# Nanobody design against a Lactobacillaceae glycosyltransferase family 2 protein

Target, a glycosyltransferase family 2 protein: MATSKLTIVVPAYNEEEVLTSSVQKLLAVEDQIAAQTVLGQRADILIVDEGSMDHTWDIIEKLHAMNSRVRGLRFSRNFGHQSALIAGMSEAVKTADMIVTIDADLQDDPDKIGDMVDAYADGADIVYGVRNNRETDSWFKRTPAQGYY

Starting nanobody, numbered sequentially along the chain: QVQLVESGGGLVQTGGSLRLSCAASGRTSRIFLMGWFRQAPGKEREFVSSITWNGGNTFYANSVKGRFTISRDNAKNTVYLQMNSLKAEDTAVYYCAALYPLTDNTPLRVFRAYWGQGTQVTVSS

Predicted structure:
């Protein structure tokens, strides 16, 4: 396990209406990260189809054909959102050091992924929002021990 | 910082059993998921089994279902893989991995992966 790699895991259930635009946005975010860090090089997207009944899987196959950085994992039936996430993360961890999960509708702002990658690239193990080592509820990285003054 | 140390590998005959252990140390209280992966020479690393920290939900690759059992001892921060009915195809270096969340906010979940050094399992006929 010598390669630093980011994988964005995207669980999807019946997301045919938004999936293409969401993945295109996530690819652009990964391109921005690749310009700034080695972690973004070979970054990919793993879409986990939770057993969709619409054209979600067909769209995943098309996206993969257009860009090999888009991968898919398909469930034969819906085992629930958490099971899909665990399966996706278990697949991603085979090659990725950093895993980000985000829903296909991008209700969460994907542009924040870059900021979180910066915290990871600096080697932080500190969980955001915990005050046990003088951190406040914040997404940004703090240096270990936070005593660099 | 999480450190993972595997043990329990070795040489065993087909049909035999081994039990692997993965002891986690450091900042272990927030581990989300621990699991086992394996890599045979010349092959890609593959998923074997995983278990969630909360709830103890287990997951298995199809190739090991019914033969392998994953379990966790919360008091010892240790995950076990009981491997029964071993086959030649199970020969590999077995790696323990843990996913540690870097965020506790629901909008985005970001995880760092930690890996152990691996333990060799060799199944001979």
């Amino acid at each position: 396990m010598a390669t630093s790699k980011l994988t964005i895991v995207v669980p999807a259930y019946n997301e045919e209406e938004v999936l293409t635009s969401s993945v295109q946005k996530l690819l652009a975010v990964e391109d921005q990260i690749a310009a700034q860090t080695v972690l973004g090089q070979r970054a990919d997207i793993l879409i986990v189809d939770e057993g969709s009944m619409d054209h979600t899987w067909d769209i995943i196959e098309k996206l993969h054909a257009m860009n090999s950085r888009v991968r898919g994992l398909r469930f034969s039936r819906n085992f629930g959102h958490q099971s899909a996430l665990i399966a996706g993360m278990s697949e991603a961890v085979k090659t990725a050091d950093m895993i980000v999960t985000i829903d296909a509708d991008l209700q969460d702002d994907p542009d924040k992924i870059g900021d979180m990658v910066d915290a990871y690239a600096d080697g932080a193990d500190i969980v955001y929002g915990v005050r046990n080592n003088r951190e406040t509820d914040s997404w940004f990285k703090r240096t270990p021990a936070q005593g660099y003054y | 910082q999480v450190q993972l140390v595997e043990s329990g590998g070795g040489l065993v005959q087909t049909g035999g059993s081994l039990r692997l252990s993965c002891a986690a140390s450091g900042r272990t209280s927030r581990i989300f998921l621990m699991g086992w992966f394996r890599q045979a020479p010349g092959k890609e690393r593959e998923f074997v089994s995983s278990i969630t920290w909360n709830g103890g939900n287990t997951f298995y690759a199809n190739s090991v279902k019914g033969r392998f059992t994953i379990s966790r001892d919360n008091a010892k921060n240790t995950v076990y893989l009981q491997m029964n009915s071993l086959k030649a195809e199970d020969t590999a270096v077995y790696y323990c991995a843990a996913l540690y969340p870097l965020t506790d906010n629901t909008p985005l979940r970001v995880f760092r992966a930690y890996w152990g050094q691996g333990t060799q399992v060799t199944v001979s006929s």

All structures and effects described here were predicted by modelling, and none has been checked by experiment.

## The CDR loops and their target partners

The first candidate combined F32Y in CDR1 with P107Y in CDR3 and was predicted to boost binding. Binder Y32 lay against target I86 and M89, as the phenylalanine had, and binder Y107 took over the proline's contact with target D108. With the partners unchanged, the contacts did not explain the gain or assign it to either tyrosine. Both changes were carried into the running best.

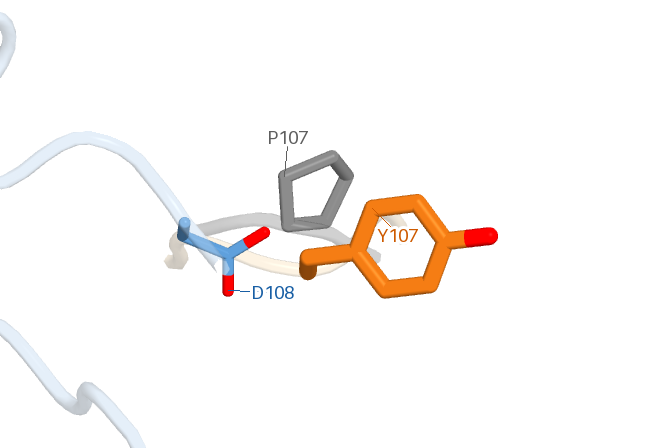
P107Y beside target D108, with the old side chain in gray, the new one in orange and target residues in blue. The close-ups each come from a single predicted structure, whose polar contacts are dashed; only those that persist from model to model count as bonds in the text.

N57S, in CDR2, left predicted affinity about the same. The asparagine had formed a hydrogen bond with target Q82, whereas the shorter serine only grazed that residue in a shifted complex. This suggested that the bond contributed little. The running best kept N57.

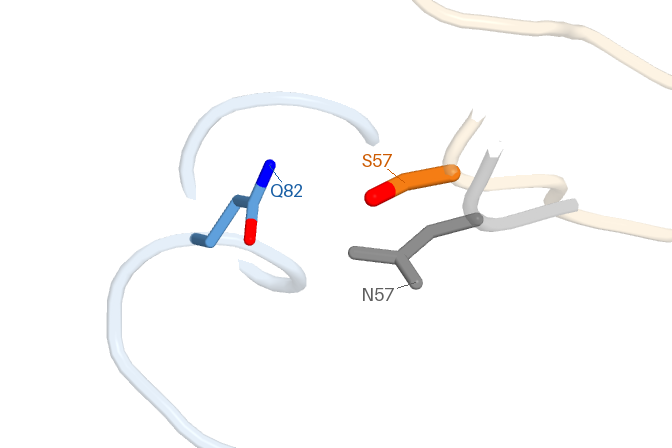
N57S shown with target Q82.

With R27K and Y32T together in CDR1, predicted affinity decreased sharply. Binder R27 had had no stable partner, and K27 formed a salt bridge with target D125, but the small T32 lost the tyrosine's hold on target I86 and M89. As the binder moved, its L102 met target D125 and its N57 lost the bond to target Q82. The missing hydrophobic contact was a plausible cause, though the changes were not separated. Neither was kept.

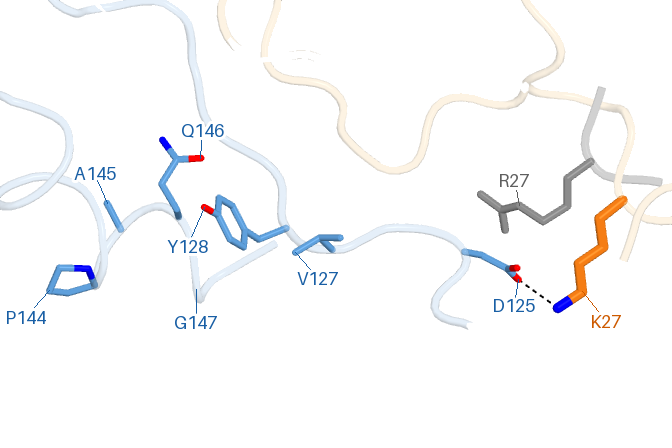
R27K with nearby target residues, including D125, V127 and Y128.

## The CDR3 strand and its surroundings

R109F, in CDR3, was predicted to diminish binding and was dropped. Both residues made a backbone-to-backbone hydrogen bond with T101 in a target strand, so the ring added no new partner. The binder repositioned, bringing its L108 against target V100 and drawing its L99 away from target I99. The cost may have come from this rearrangement, since the backbone bond itself survived.

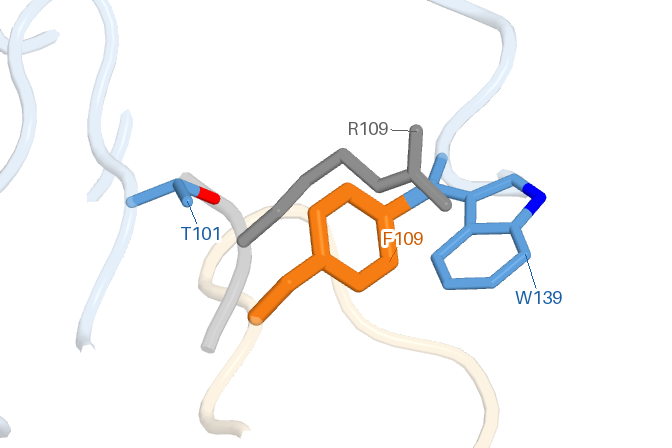
R109F shown with target T101 and W139.

Further along CDR3, F111L with R112K made no clear difference to predicted affinity. Binder L111 preserved the backbone bond to target I99 and the contact with M89, while its side chain touched target I99 in place of T101. Binder R112 had only skimmed target D97 and I126, and in the shifted complex K112 rested on target Y120. Both positions seemed to tolerate conservative changes, at least as a pair. The running best stayed as it was.

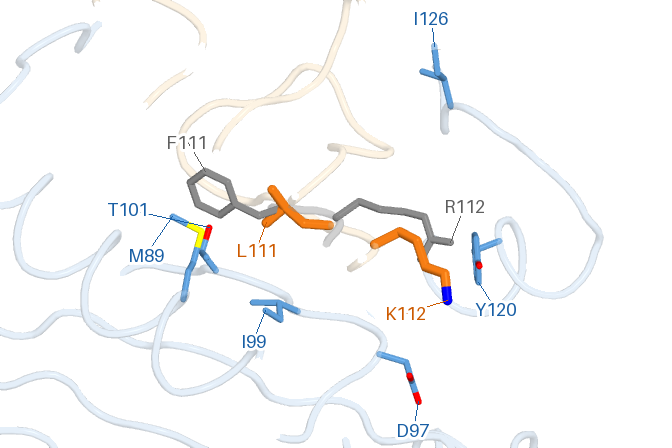
F111L and R112K among target M89, D97, I99, T101, Y120 and I126.

Pairing F59A in CDR2 with R109L in CDR3 was predicted to diminish binding severely. Binder F59 had covered target S83 and I86, and R109 had bonded through its backbone to target T101. The candidate could not be placed reliably on the target, so its new contacts were unknown. Removing the ring at 59 may have contributed, but replacing R109 had already been unfavorable on its own. Both changes were discarded.

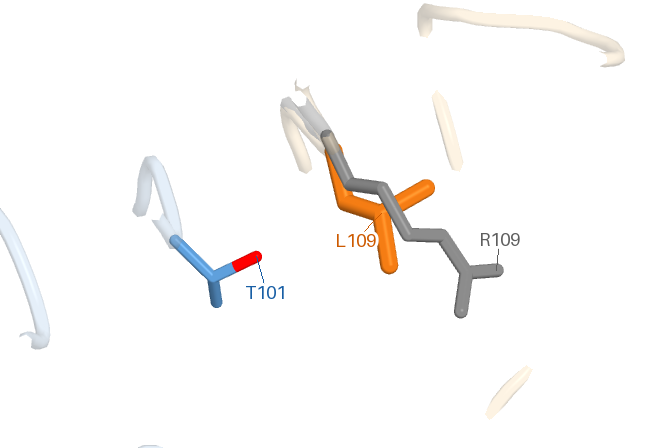
R109L shown with target T101.

Predicted affinity also decreased steeply with the CDR3 change L102R. The leucine had leaned on target Y120 and I126 and made a backbone hydrogen bond to Y120. Arginine touched target Y120, A124 and D125 and hydrogen-bonded to the backbone of A124, D125 and V127. However, the binder was displaced and its N57 lost the bond to target Q82. The new polar contacts apparently could not replace the fit of a nonpolar side chain, and L102 was retained.

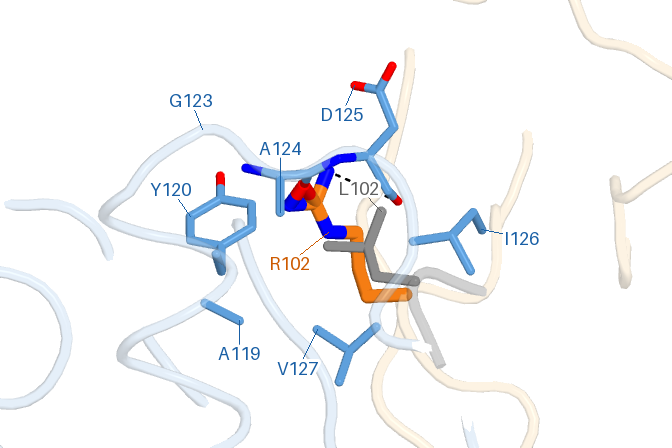
L102R near target Y120, A124, D125, I126 and V127, with the old binder overlaid on the new pose.

## Nonpolar surfaces of the target helices and strands

A candidate carrying L33Q in CDR1 and V110F in CDR3 showed a large decrease in predicted affinity. Binder Q33 exchanged the leucine's contact with target I86 for a hydrogen bond to target S90. Binder F110 kept the valine's partners, target M98, V100 and M116, and also reached V117 and Y120.

In the altered complex, binder D104 met target Y128 and binder R112 bonded to target Y120, while binder N57 and L99 lost target Q82 and I99, respectively. Either polarity at 33 or excess bulk at 110 could have been responsible. Neither change was carried forward.

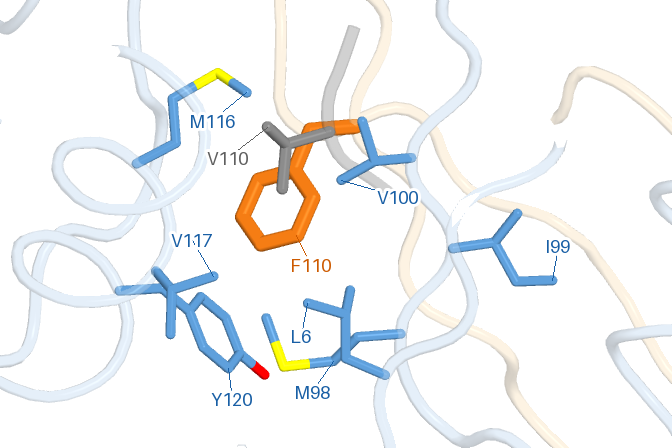
V110F among target residues including M98, V100, M116, V117 and Y120.

F59V, alone in CDR2, was predicted to diminish binding. Valine still touched target I86 but no longer reached S83. The binder shifted, gaining a hydrogen bond from its S50 to target S90 and losing the one from its N57 to target Q82. Together with the earlier alanine candidate, this suggested that position 59 needed a broad side chain to span the helix surface. F59 stayed.

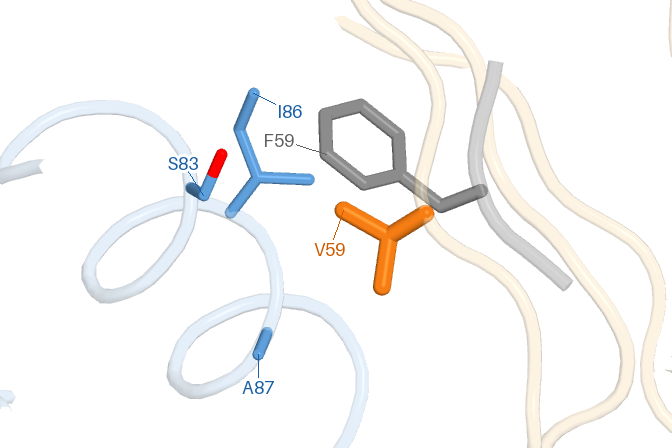
F59V beside target S83, I86 and A87.

The CDR3 pair L99N and A113S brought a steep decrease in predicted affinity and was rejected. Binder L99 had nestled against target M89, V93 and I99, which the asparagine only brushed once the binder had moved. Binder S113 bonded to the backbone of target A96, replacing the alanine's backbone pairing with target D97. A polar amide was probably a poor match for that hydrophobic patch, although the lost pairing could also have mattered.

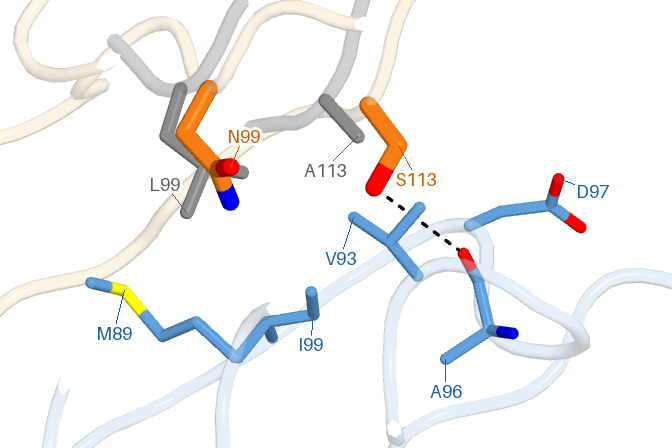
L99N and A113S with target M89, V93, A96, D97 and I99.

## CDR3 near target I102 and M116

Predicted affinity decreased with L108K in CDR3. The leucine had sat among target I102, D108, K112, I113 and M116, whereas the lysine left this site and made only glancing contact with target T101. In the new arrangement, binder R109 formed a salt bridge with target D108 and binder N57 lost its bond to target Q82. The largely nonpolar site probably disfavored a charged group, despite the nearby aspartate. The change was not kept.

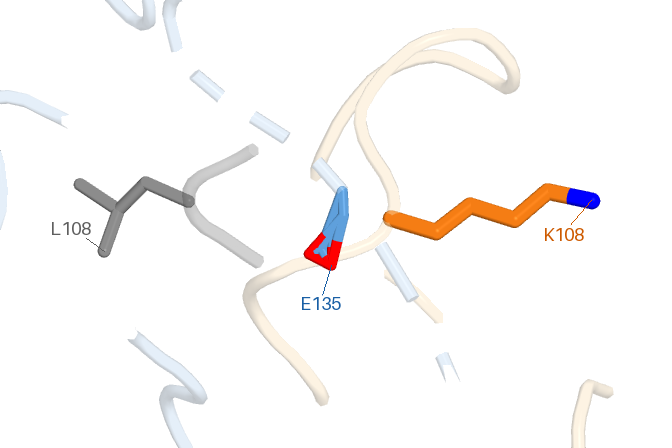
L108K shown with target E135, with the old binder overlaid on the new pose.

L99I with L108I, both in CDR3, was predicted to boost binding. Binder I99 held target M89 and V93 but lost the leucine's contact with target I99. Binder I108 kept target I102, D108, I113 and M116 while giving up K112. The binder also shifted, and its R112 gained a hydrogen bond to the backbone of target Y120. Both sites remained hydrophobic, but the contacts did not reveal which change helped. This candidate became the running best.

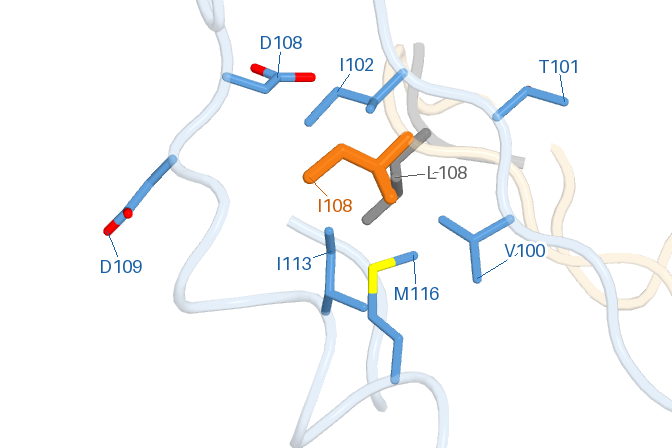
L108I among target residues including I102, D108, I113 and M116.

## Around target M89

Y32V, in CDR1, was predicted to diminish binding. The tyrosine had rested against target I86 and M89, while the valine found no lasting partner in the shifted complex. Hydrophobicity alone therefore seemed insufficient here, probably because a short, branched side chain could not reach the helix. Y32 was retained.

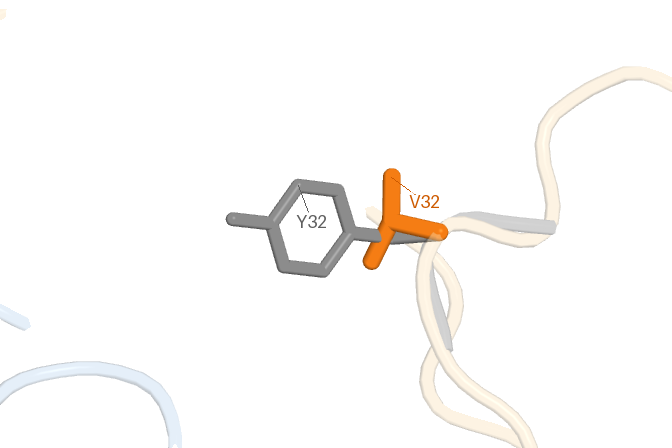
Y32V, with the old binder overlaid on the new pose and no target residue close enough to be drawn.

When Y32I in CDR1 was combined with N57K in CDR2, predicted affinity decreased greatly. Binder I32 lost target I86 and scarcely reached M89, and K57 traded the hydrogen bond to target Q82 for a faint contact. As the binder moved, its L102 also lost the backbone bond to target Y120. The result fitted a preference for an aromatic ring at 32, though the lysine may have added to the loss. Both changes were dropped.

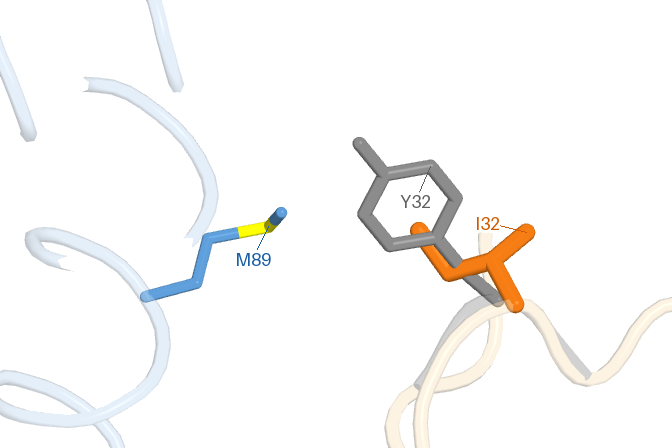
Y32I near target M89, with the old binder overlaid on the new pose.

I99L returned this CDR3 position to its starting residue, and predicted affinity increased. The leucine kept the isoleucine's contacts with target M89 and V93 and regained target I99, suggesting that its shape suited the patch better. With the accompanying shift, binder N105 bonded to target D108 and binder Y107 met target Q107, while binder R112 lost its bond to the backbone of target Y120.

The change was kept. It also isolated L108I, now the only difference from the first candidate, and so identified it as the helpful member of the earlier isoleucine pair.

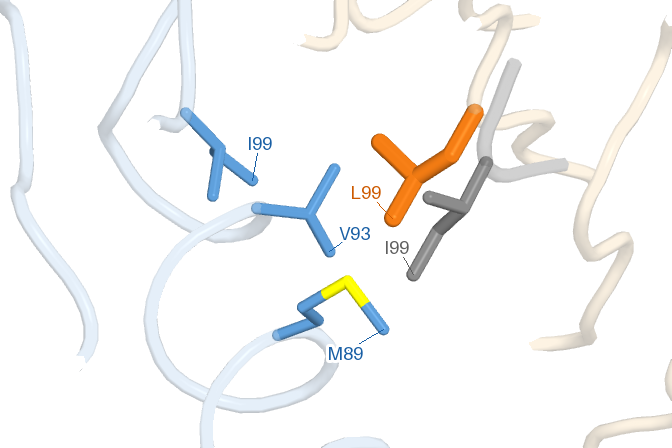
I99L shown with target M89, V93 and I99.

## What this target wants from a binder

The best design overall carried F32Y, P107Y and L108I. Its predicted affinity was far higher than that of the starting nanobody, and its interface was modelled with confidence.

Final nanobody: QVQLVESGGGLVQTGGSLRLSCAASGRTSRIYLMGWFRQAPGKEREFVSSITWNGGNTFYANSVKGRFTISRDNAKNTVYLQMNSLKAEDTAVYYCAALYPLTDNTYIRVFRAYWGQGTQVTVSS

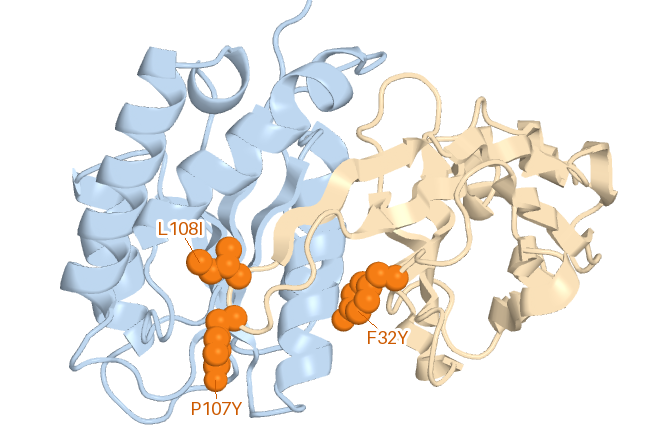
The whole final complex, with the target in pale blue, the binder in pale orange and side chains that differ from the start as orange spheres.

The predictions favored a CDR3 that paired with the target's backbone, through binder R109, F111 and A113 against target T101, I99 and D97, and surrounded that pairing with hydrophobic side chains. They preferred leucine at binder 99 for target M89, V93 and I99, isoleucine at binder 108 for target I102, I113 and M116, and leucine at binder 102 beside target Y120. Arginine fared better than phenylalanine at binder 109.

On the target helix bearing S83, I86 and M89, the predictions favored aromatic rings at binder 32 and 59. Binder framework residues F37, F47 and W115 extended that coverage over target S90, V93 and K94, but were never varied. Binder Y107, L33 and V110 are reasonable to keep, although the evidence for each came from paired changes. Binder 57 tolerated serine, and 111 and 112 tolerated a conservative pair of changes.

The predictions argued against smaller side chains at binder 32 or 59, positive charge at 102 or 108 and, less certainly, polar residues at 33 or 99 and extra bulk at 110. New hydrogen bonds and salt bridges repeatedly failed to rescue predicted affinity when nonpolar contacts were lost.